# A nanobody against the toxin RelE

A phenylalanine on a short strand of the addiction module toxin RelE, from Actinomycetota, meets four residues of the starting nanobody. Most of the surrounding site is helical. All structures and outcomes here come from computation, and none from experiment.

Target sequence: MSRLEAKFTASFGSDLKRMAKRKNRNLVELEKVLELVLENSQKSLNELRQRHRMHTLSGKWAGRKECHVANMGDWLLIWSTDERFAYFERTGTHDELFR

Starting nanobody: QVQLQESGGGLVQPGGSLRLSCAASGFSSDYYAISWVRQAPGEGREWVSDIRWEDGSTFYADSVKGRFTIARDNVKNTLYLLMDSLKSDDTAVYYCARSFALKYFRSVNLVDHWGQGTQVTVSS

The two are predicted to dock like this:
Amino acid sequence: MSRLEAKFTASFGSDLKRMAKRKNRNLVELEKVLELVLENSQKSLNELRQRHRMHTLSGKWAGRKECHVANMGDWLLIWSTDERFAYFERTGTHDELFR
Amino acid sequence: QVQLQESGGGLVQPGGSLRLSCAASGFSSDYYAISWVRQAPGEGREWVSDIRWEDGSTFYADSVKGRFTIARDNVKNTLYLLMDSLKSDDTAVYYCARSFALKYFRSVNLVDHWGQGTQVTVSS
């Protein structure tokens, strides 16, 4: 598998603006997770699964991946991929993303 | 509260030089980069150069490497773009922008504030 290029949706930008205003939201942790998704190696995907609880969503989110950005707190990342790109779609708390 | 004000654009001949300035205020440094983004007529926006405010790390697009230099004055909170060896392809409106400093990621969807832009025209 080859490294992916990143794309960001407008919703992701709005979500990130909201998250960046909150205390204890370390964007360095988000950067680490984004790099693991883009690396797209067996090793990086295993780390996403093991340390970030990555899984595939169902229902209206079918085909998208979700993971936890940090060990503590309610901070999720939702994305999809094709052969060349990772599409970062949403980030935020469970309530913000799934209500 | 965040203010970005560009200046220094103008008309120059090919091979000439310009210095653009961006006065920046009302910002937090931990999460942001300040960028020069340009848009030529009828084209999309192109990232030219940026600097992460916290640690000073820089980026240059391949199209401008060796010709453009980004610099900042921490006392004046001012960002400069020194443009040398200008070509007609450099003709554009140049915007100062504040974006989330996600280390290797540049996207208009990550910009939270734009300046008004300054016109640079390179013609013979």

Numbering runs sequentially along each chain, without an antibody scheme. The phenylalanine is target F8, contacted by F105, S107, N109 and L110 of the binder's CDR3 loop. Binder Y31, F100, L102, K103 and D112 meet the helices, and R52 in CDR2 forms a salt bridge with target E31. Replacements are always in the binder, and each design is built on the best so far, the incumbent.

## CDR3 across the strand and helices

In K103R+L110W, the outgoing lysine has a backbone hydrogen bond to target E31, and the leucine lies against target F8 and F12. The variant's affinity is estimated to be far lower than the incumbent's. No reliable binding arrangement emerges. Tryptophan may be too bulky here, though the arginine could contribute.

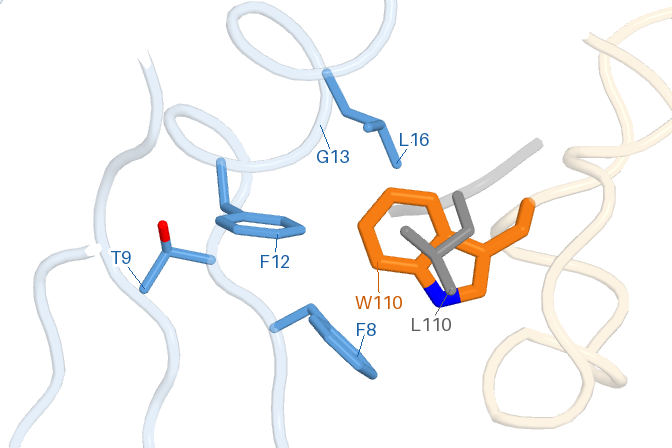
L110W near target F8 and F12, with the old side chain gray, the new one orange and target residues blue. Throughout, dashed lines are the polar contacts of just the one model drawn; the text goes by what most predictions agree on, which may be fewer bonds.

F100M+L102D replaces a ring resting on target L16, K17 and A20, and a leucine against target E31. According to the prediction, this design binds worse. The binder repositions, with M100 meeting target F8, F12 and G13 and D102 holding no lasting contact. Aspartate may be repelled by the target's glutamate.

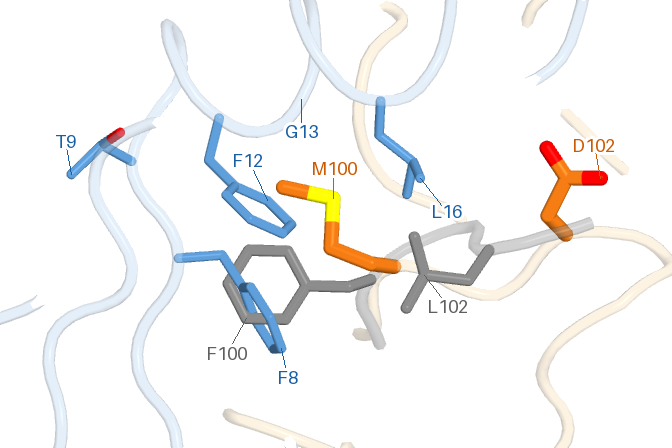
F100M+L102D near target F8, F12 and G13, with the old binder overlaid on the new arrangement.

Y104Q+N109F changes a tyrosine that grazes target E35 and an asparagine that lies along target F8, T9 and A10, hydrogen-bonding to the F8 backbone. The computed verdict: probable impairment. F109 keeps those neighbours but cannot make the bond, a plausible cost. Q104 finds no partner, and L102 leaves target E31.

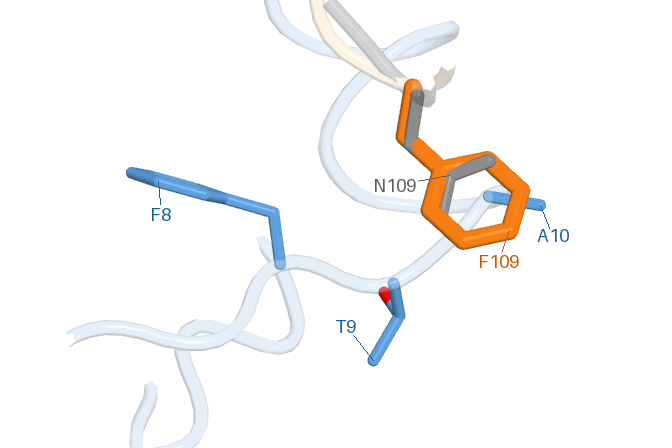
N109F beside target F8, T9 and A10.

Y31V+K103H alters the tyrosine on target L27 and the lysine bonded to target E31. It is worth a look, because it sharply impairs predicted binding. The binder cannot be placed with confidence, so contacts cannot show which replacement is responsible.

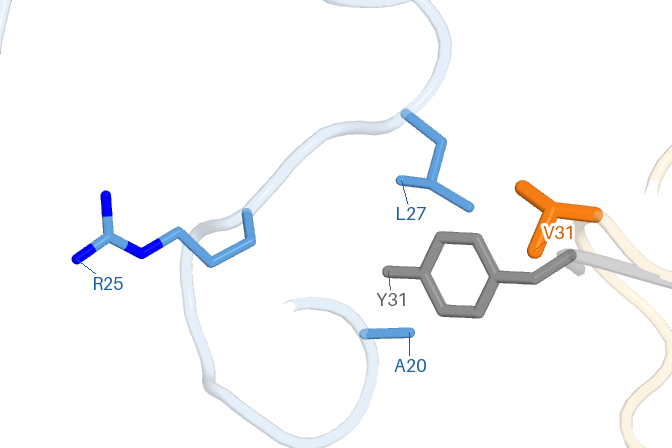
Y31V near target A20 and L27, overlaid on the earlier design's arrangement.

F100Y+L110W enlarges both the ring on target L16, K17 and A20 and the side chain on target F8 and F12. Estimated affinity falls far below the incumbent's, with no dependable docking. Both designs containing L110W fare very badly, which suggests crowding without isolating it.

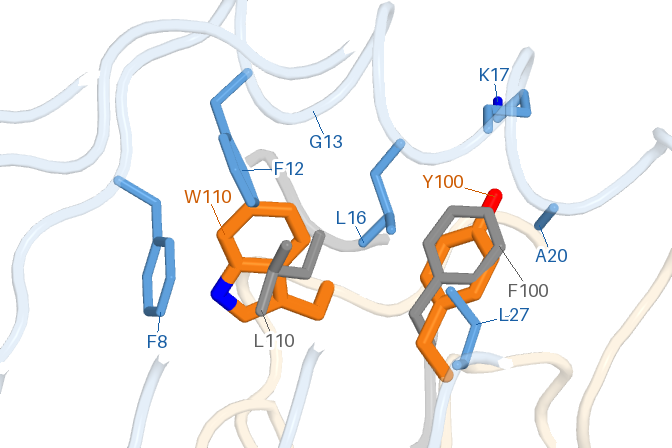
F100Y+L110W with target F8, F12, L16, K17 and A20.

L102K+K103Y replaces two neighbours that both contact target E31. The prediction has it binding far worse, in no settled orientation. Lysine might seem a natural partner for glutamate, but target L16 and L34 are also nearby and may make a charge at binder position 102 costly.

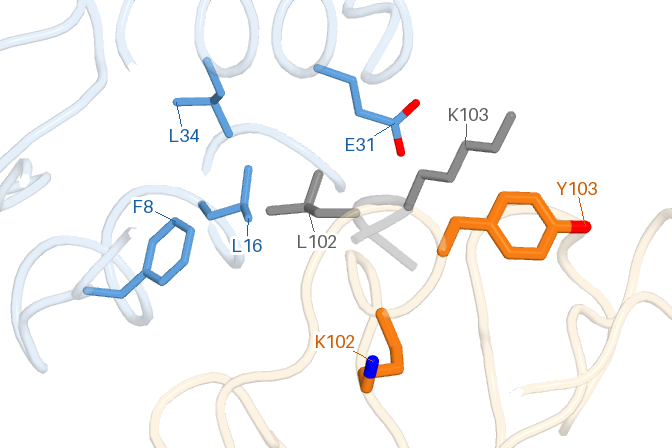
L102K+K103Y near target L16, E31 and L34, overlaid on the earlier design's arrangement.

N109W+D112Q exchanges the asparagine bonded to target F8 and the aspartate against target K17. Its effect on modelled binding: probable severe impairment. The complex is left undefined. Losing both a hydrogen bond to the strand and a negative charge beside lysine could account for this.

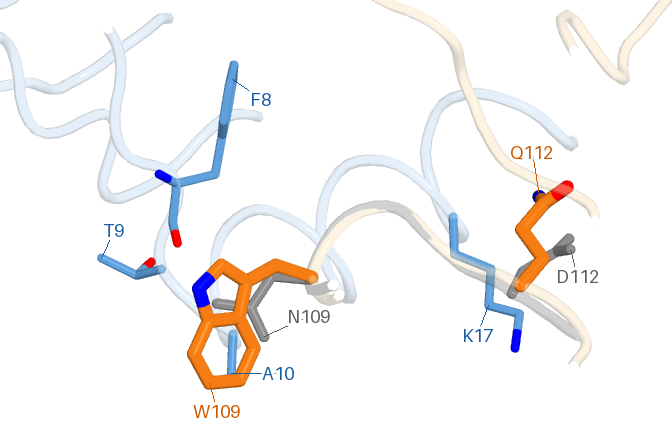
N109W+D112Q near target F8, T9, A10 and K17, overlaid on the earlier design's arrangement.

## CDR1 and the helical face

Y31R+L102F changes the residues resting on target L27 and E31, respectively. The pair merits attention because it improves predicted binding, and it becomes the incumbent. R31 keeps the L27 contact and hydrogen-bonds to the backbone of target A20, while F102 reaches target L16 as well as E31. Binder F100 gains target L27, and D112 gains a backbone hydrogen bond with target K17. The ring may fill the space between the helices better, though either replacement could carry the gain.

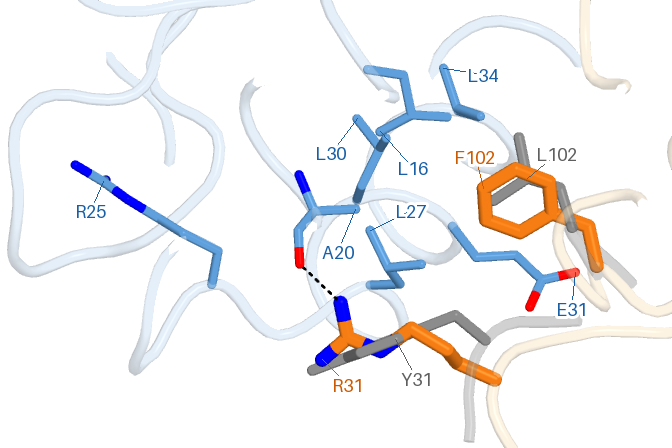
Y31R+L102F among target L16, A20, L27 and E31.

R31E+F102L reverses the charge beside target A20 and L27 and removes the ring from target L16 and E31. Affinity is estimated to be lower than the incumbent's. The new glutamate only brushes target K17, L102 retains just target L16, and the contacts recently gained by F100 and D112 vanish. Thinner coverage of the helices is the likely cause.

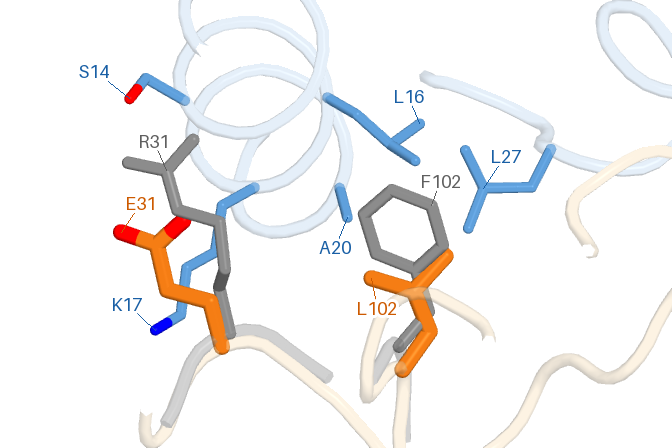
R31E+F102L near target L16, K17 and A20, with the old binder overlaid on the new arrangement.

## CDR2 and the patch around target L38

In W53V+F105L, the tryptophan has no stable target contact, while the phenylalanine touches target A6, F8, E31, L34 and L38. According to the prediction, the variant binds better, and both replacements are kept. L105 holds target F8, L34 and L38, and F102 gains L34, but R31 loses target A20 and L27. A smaller residue at 105 may let the loop settle differently, although the contacts do not clearly explain the gain.

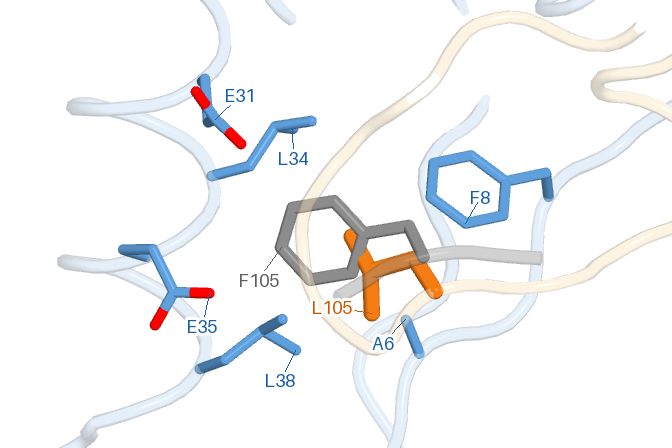
F105L with target A6, F8, L34 and L38.

T58R+Y104G replaces a threonine with no regular partner and the tyrosine that skims target E35. The computed verdict: probable improvement, making this the incumbent. Neither new residue engages the target steadily, so contacts offer no explanation. Glycine might ease a turn in CDR3, but its effect is not separated from the arginine's.

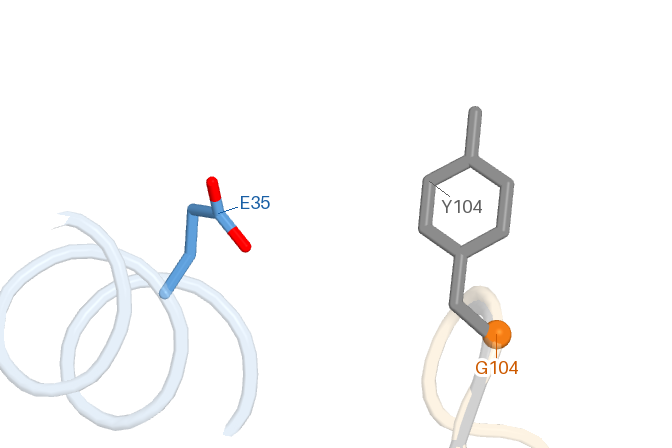
Y104G beside target E35.

## The helical face and its surroundings

F100K+V111E puts charges in place of the ring on target L16, K17, A20 and L27 and a valine just within reach of K17. It is notable for a steep loss of predicted binding. No trustworthy placement results. Lysine probably suits neither the target's leucines nor its positive K17, and the glutamate's share is unknown.

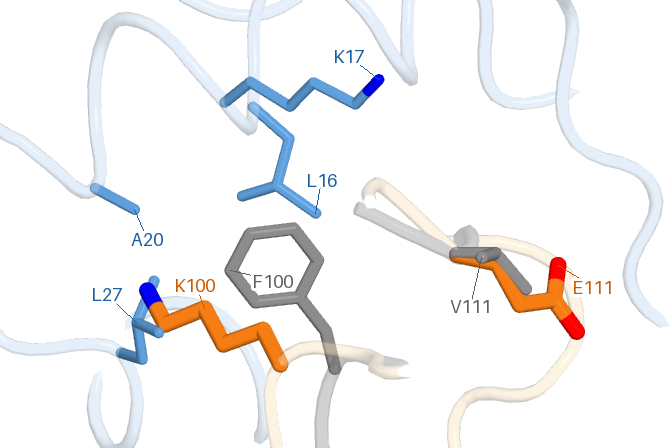
F100K+V111E near target L16, K17, A20 and L27, overlaid on the earlier design's arrangement.

S57K+A101S changes a serine without lasting contacts and an alanine that grazes target E31. Estimated affinity is close to that of the incumbent, which stays. K57 is unengaged, S101 still only grazes E31, and L105 picks up target A6 without evident benefit.

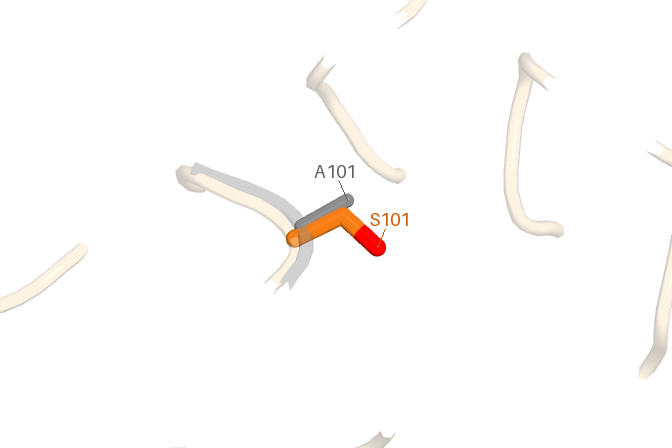
A101S, with no target residue near enough to draw.

R31I+S57K pairs the same serine replacement with removal of R31, which in this incumbent forms a salt bridge with target E31. The prediction is for worse binding. I31 leans on target L27, and K57 remains unengaged. Since S57K appears harmless in the preceding design, the lost charge pair is the likelier cause.

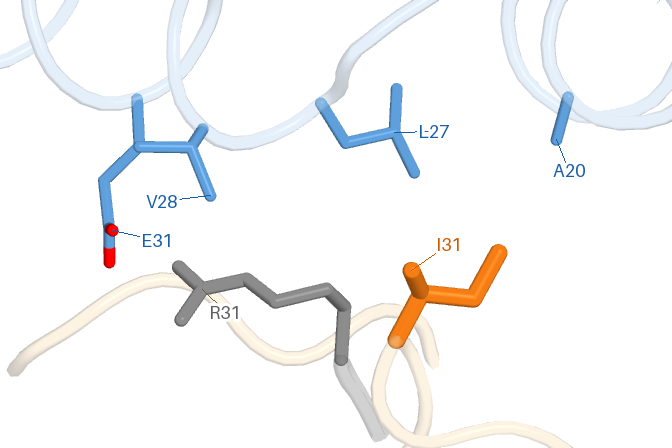
R31I with target A20, L27, V28 and E31.

S28I+A101S alters a CDR1 serine with no steady partner and, again, the alanine at the edge of target E31. For modelled binding: a probable wash, and neither is kept. The new residues add no contacts. Binder R31 trades its salt bridge for contact with target L27, suggesting that the bridge is not indispensable.

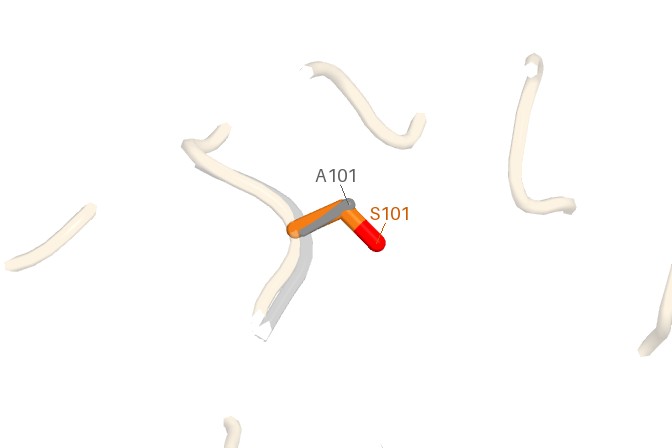
A101S, shown without target residues because none is close enough.

I34L+R106H changes two binder residues that lack persistent target contacts. It is instructive because predicted binding hardly moves, and the incumbent stands. Both positions remain unengaged, which probably explains the tolerance, while D112 regains its backbone hydrogen bond with target K17.

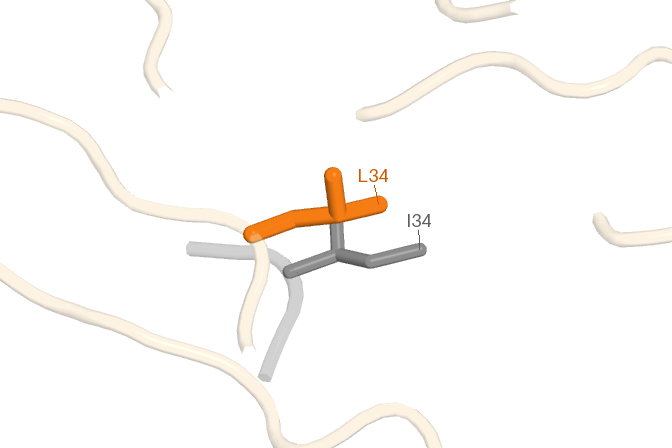
Binder I34L, with no target residue within drawing range.

## CDR3 over the target's leucines

F100E+F102N replaces one ring on target L16, K17, A20 and L27 and another that now spans target L16, L30, E31 and L34. Affinity is estimated to be far below the incumbent's, and the binder finds no convincing position. Smaller polar side chains are presumably poor cover for this leucine-rich surface.

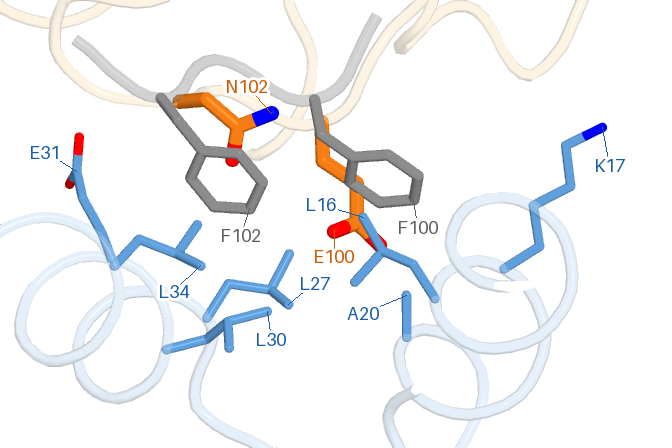
F100E+F102N near target L16, L27, L30 and L34, overlaid on the earlier design's arrangement.

F102Y+N109V adds a hydroxyl to the ring on target L16, L30, E31 and L34 and removes the amide bonded to target F8. According to the prediction, it binds far worse. The binder shifts, putting Y102 on target A20 and V109 on target E35 and L38. A hydroxyl among leucines, the missing strand bond, or both may dislodge the loop.

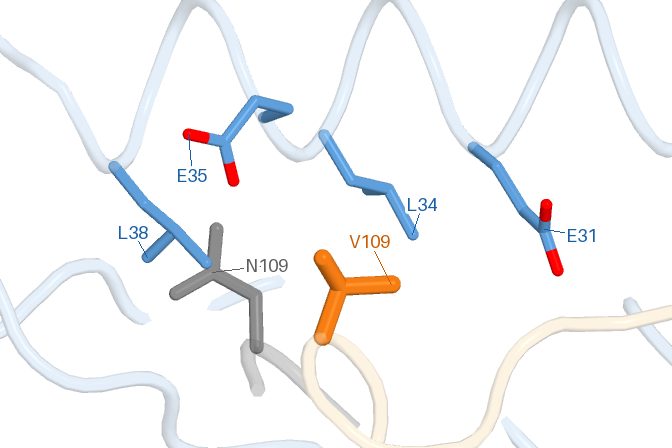
N109V near target E35 and L38, with the old binder overlaid on the new arrangement.

F102L+L105M exchanges that same ring and the leucine against target F8 and L38. The computed verdict: probable impairment. M105 adds target L34, but L102 only skims target L16, E31 and L34. R31 moves from its salt bridge to target L27, and D112 gains a backbone bond with target K17. As in the earlier F102L design, leucine seems too small for the space.

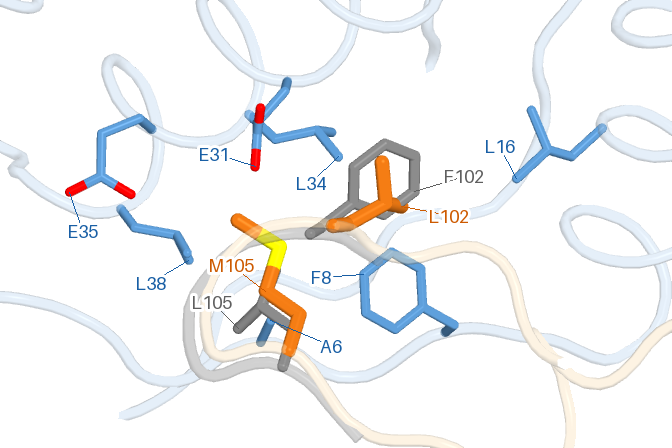
F102L+L105M with target F8, L16, E31, L34 and L38.

## The whole interface

The best design overall is Y31R+W53V+T58R+L102F+Y104G+F105L. It is predicted to bind far better than the starting nanobody, with a confidently modelled interface.

Final sequence: QVQLQESGGGLVQPGGSLRLSCAASGFSSDRYAISWVRQAPGEGREWVSDIRVEDGSRFYADSVKGRFTIARDNVKNTLYLLMDSLKSDDTAVYYCARSFAFKGLRSVNLVDHWGQGTQVTVSS

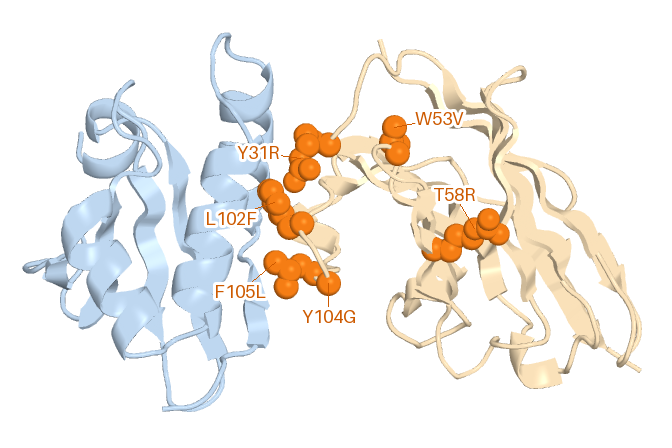
The final complex, with the target pale blue, the binder pale orange and side chains that differ from the start as orange spheres.

The predictions favor a hydrophobic CDR3 surface bordered by polar contacts, though the paired replacements make each position's preference an inference. Phenylalanines at binder positions 100 and 102 cover target L16, A20, L27, L30 and L34. Leucines at 105 and 110, together with S107, surround target F8 and extend to L38 and F12. At the borders, the favored binder keeps N109 bonded to the backbone of target F8, K103 with its backbone bond to target E31, D112 beside target K17, and an arginine at 31 that can pair with target E31.

The predictions disfavor designs with charged, more polar or smaller side chains at binder positions 100 and 102, tryptophan at 110, hydrophobic residues at 109, or a replacement of K103. Positions with little direct contact are generally more forgiving, and are reasonable places to vary while the hydrophobic centre and its hydrogen bonds are preserved.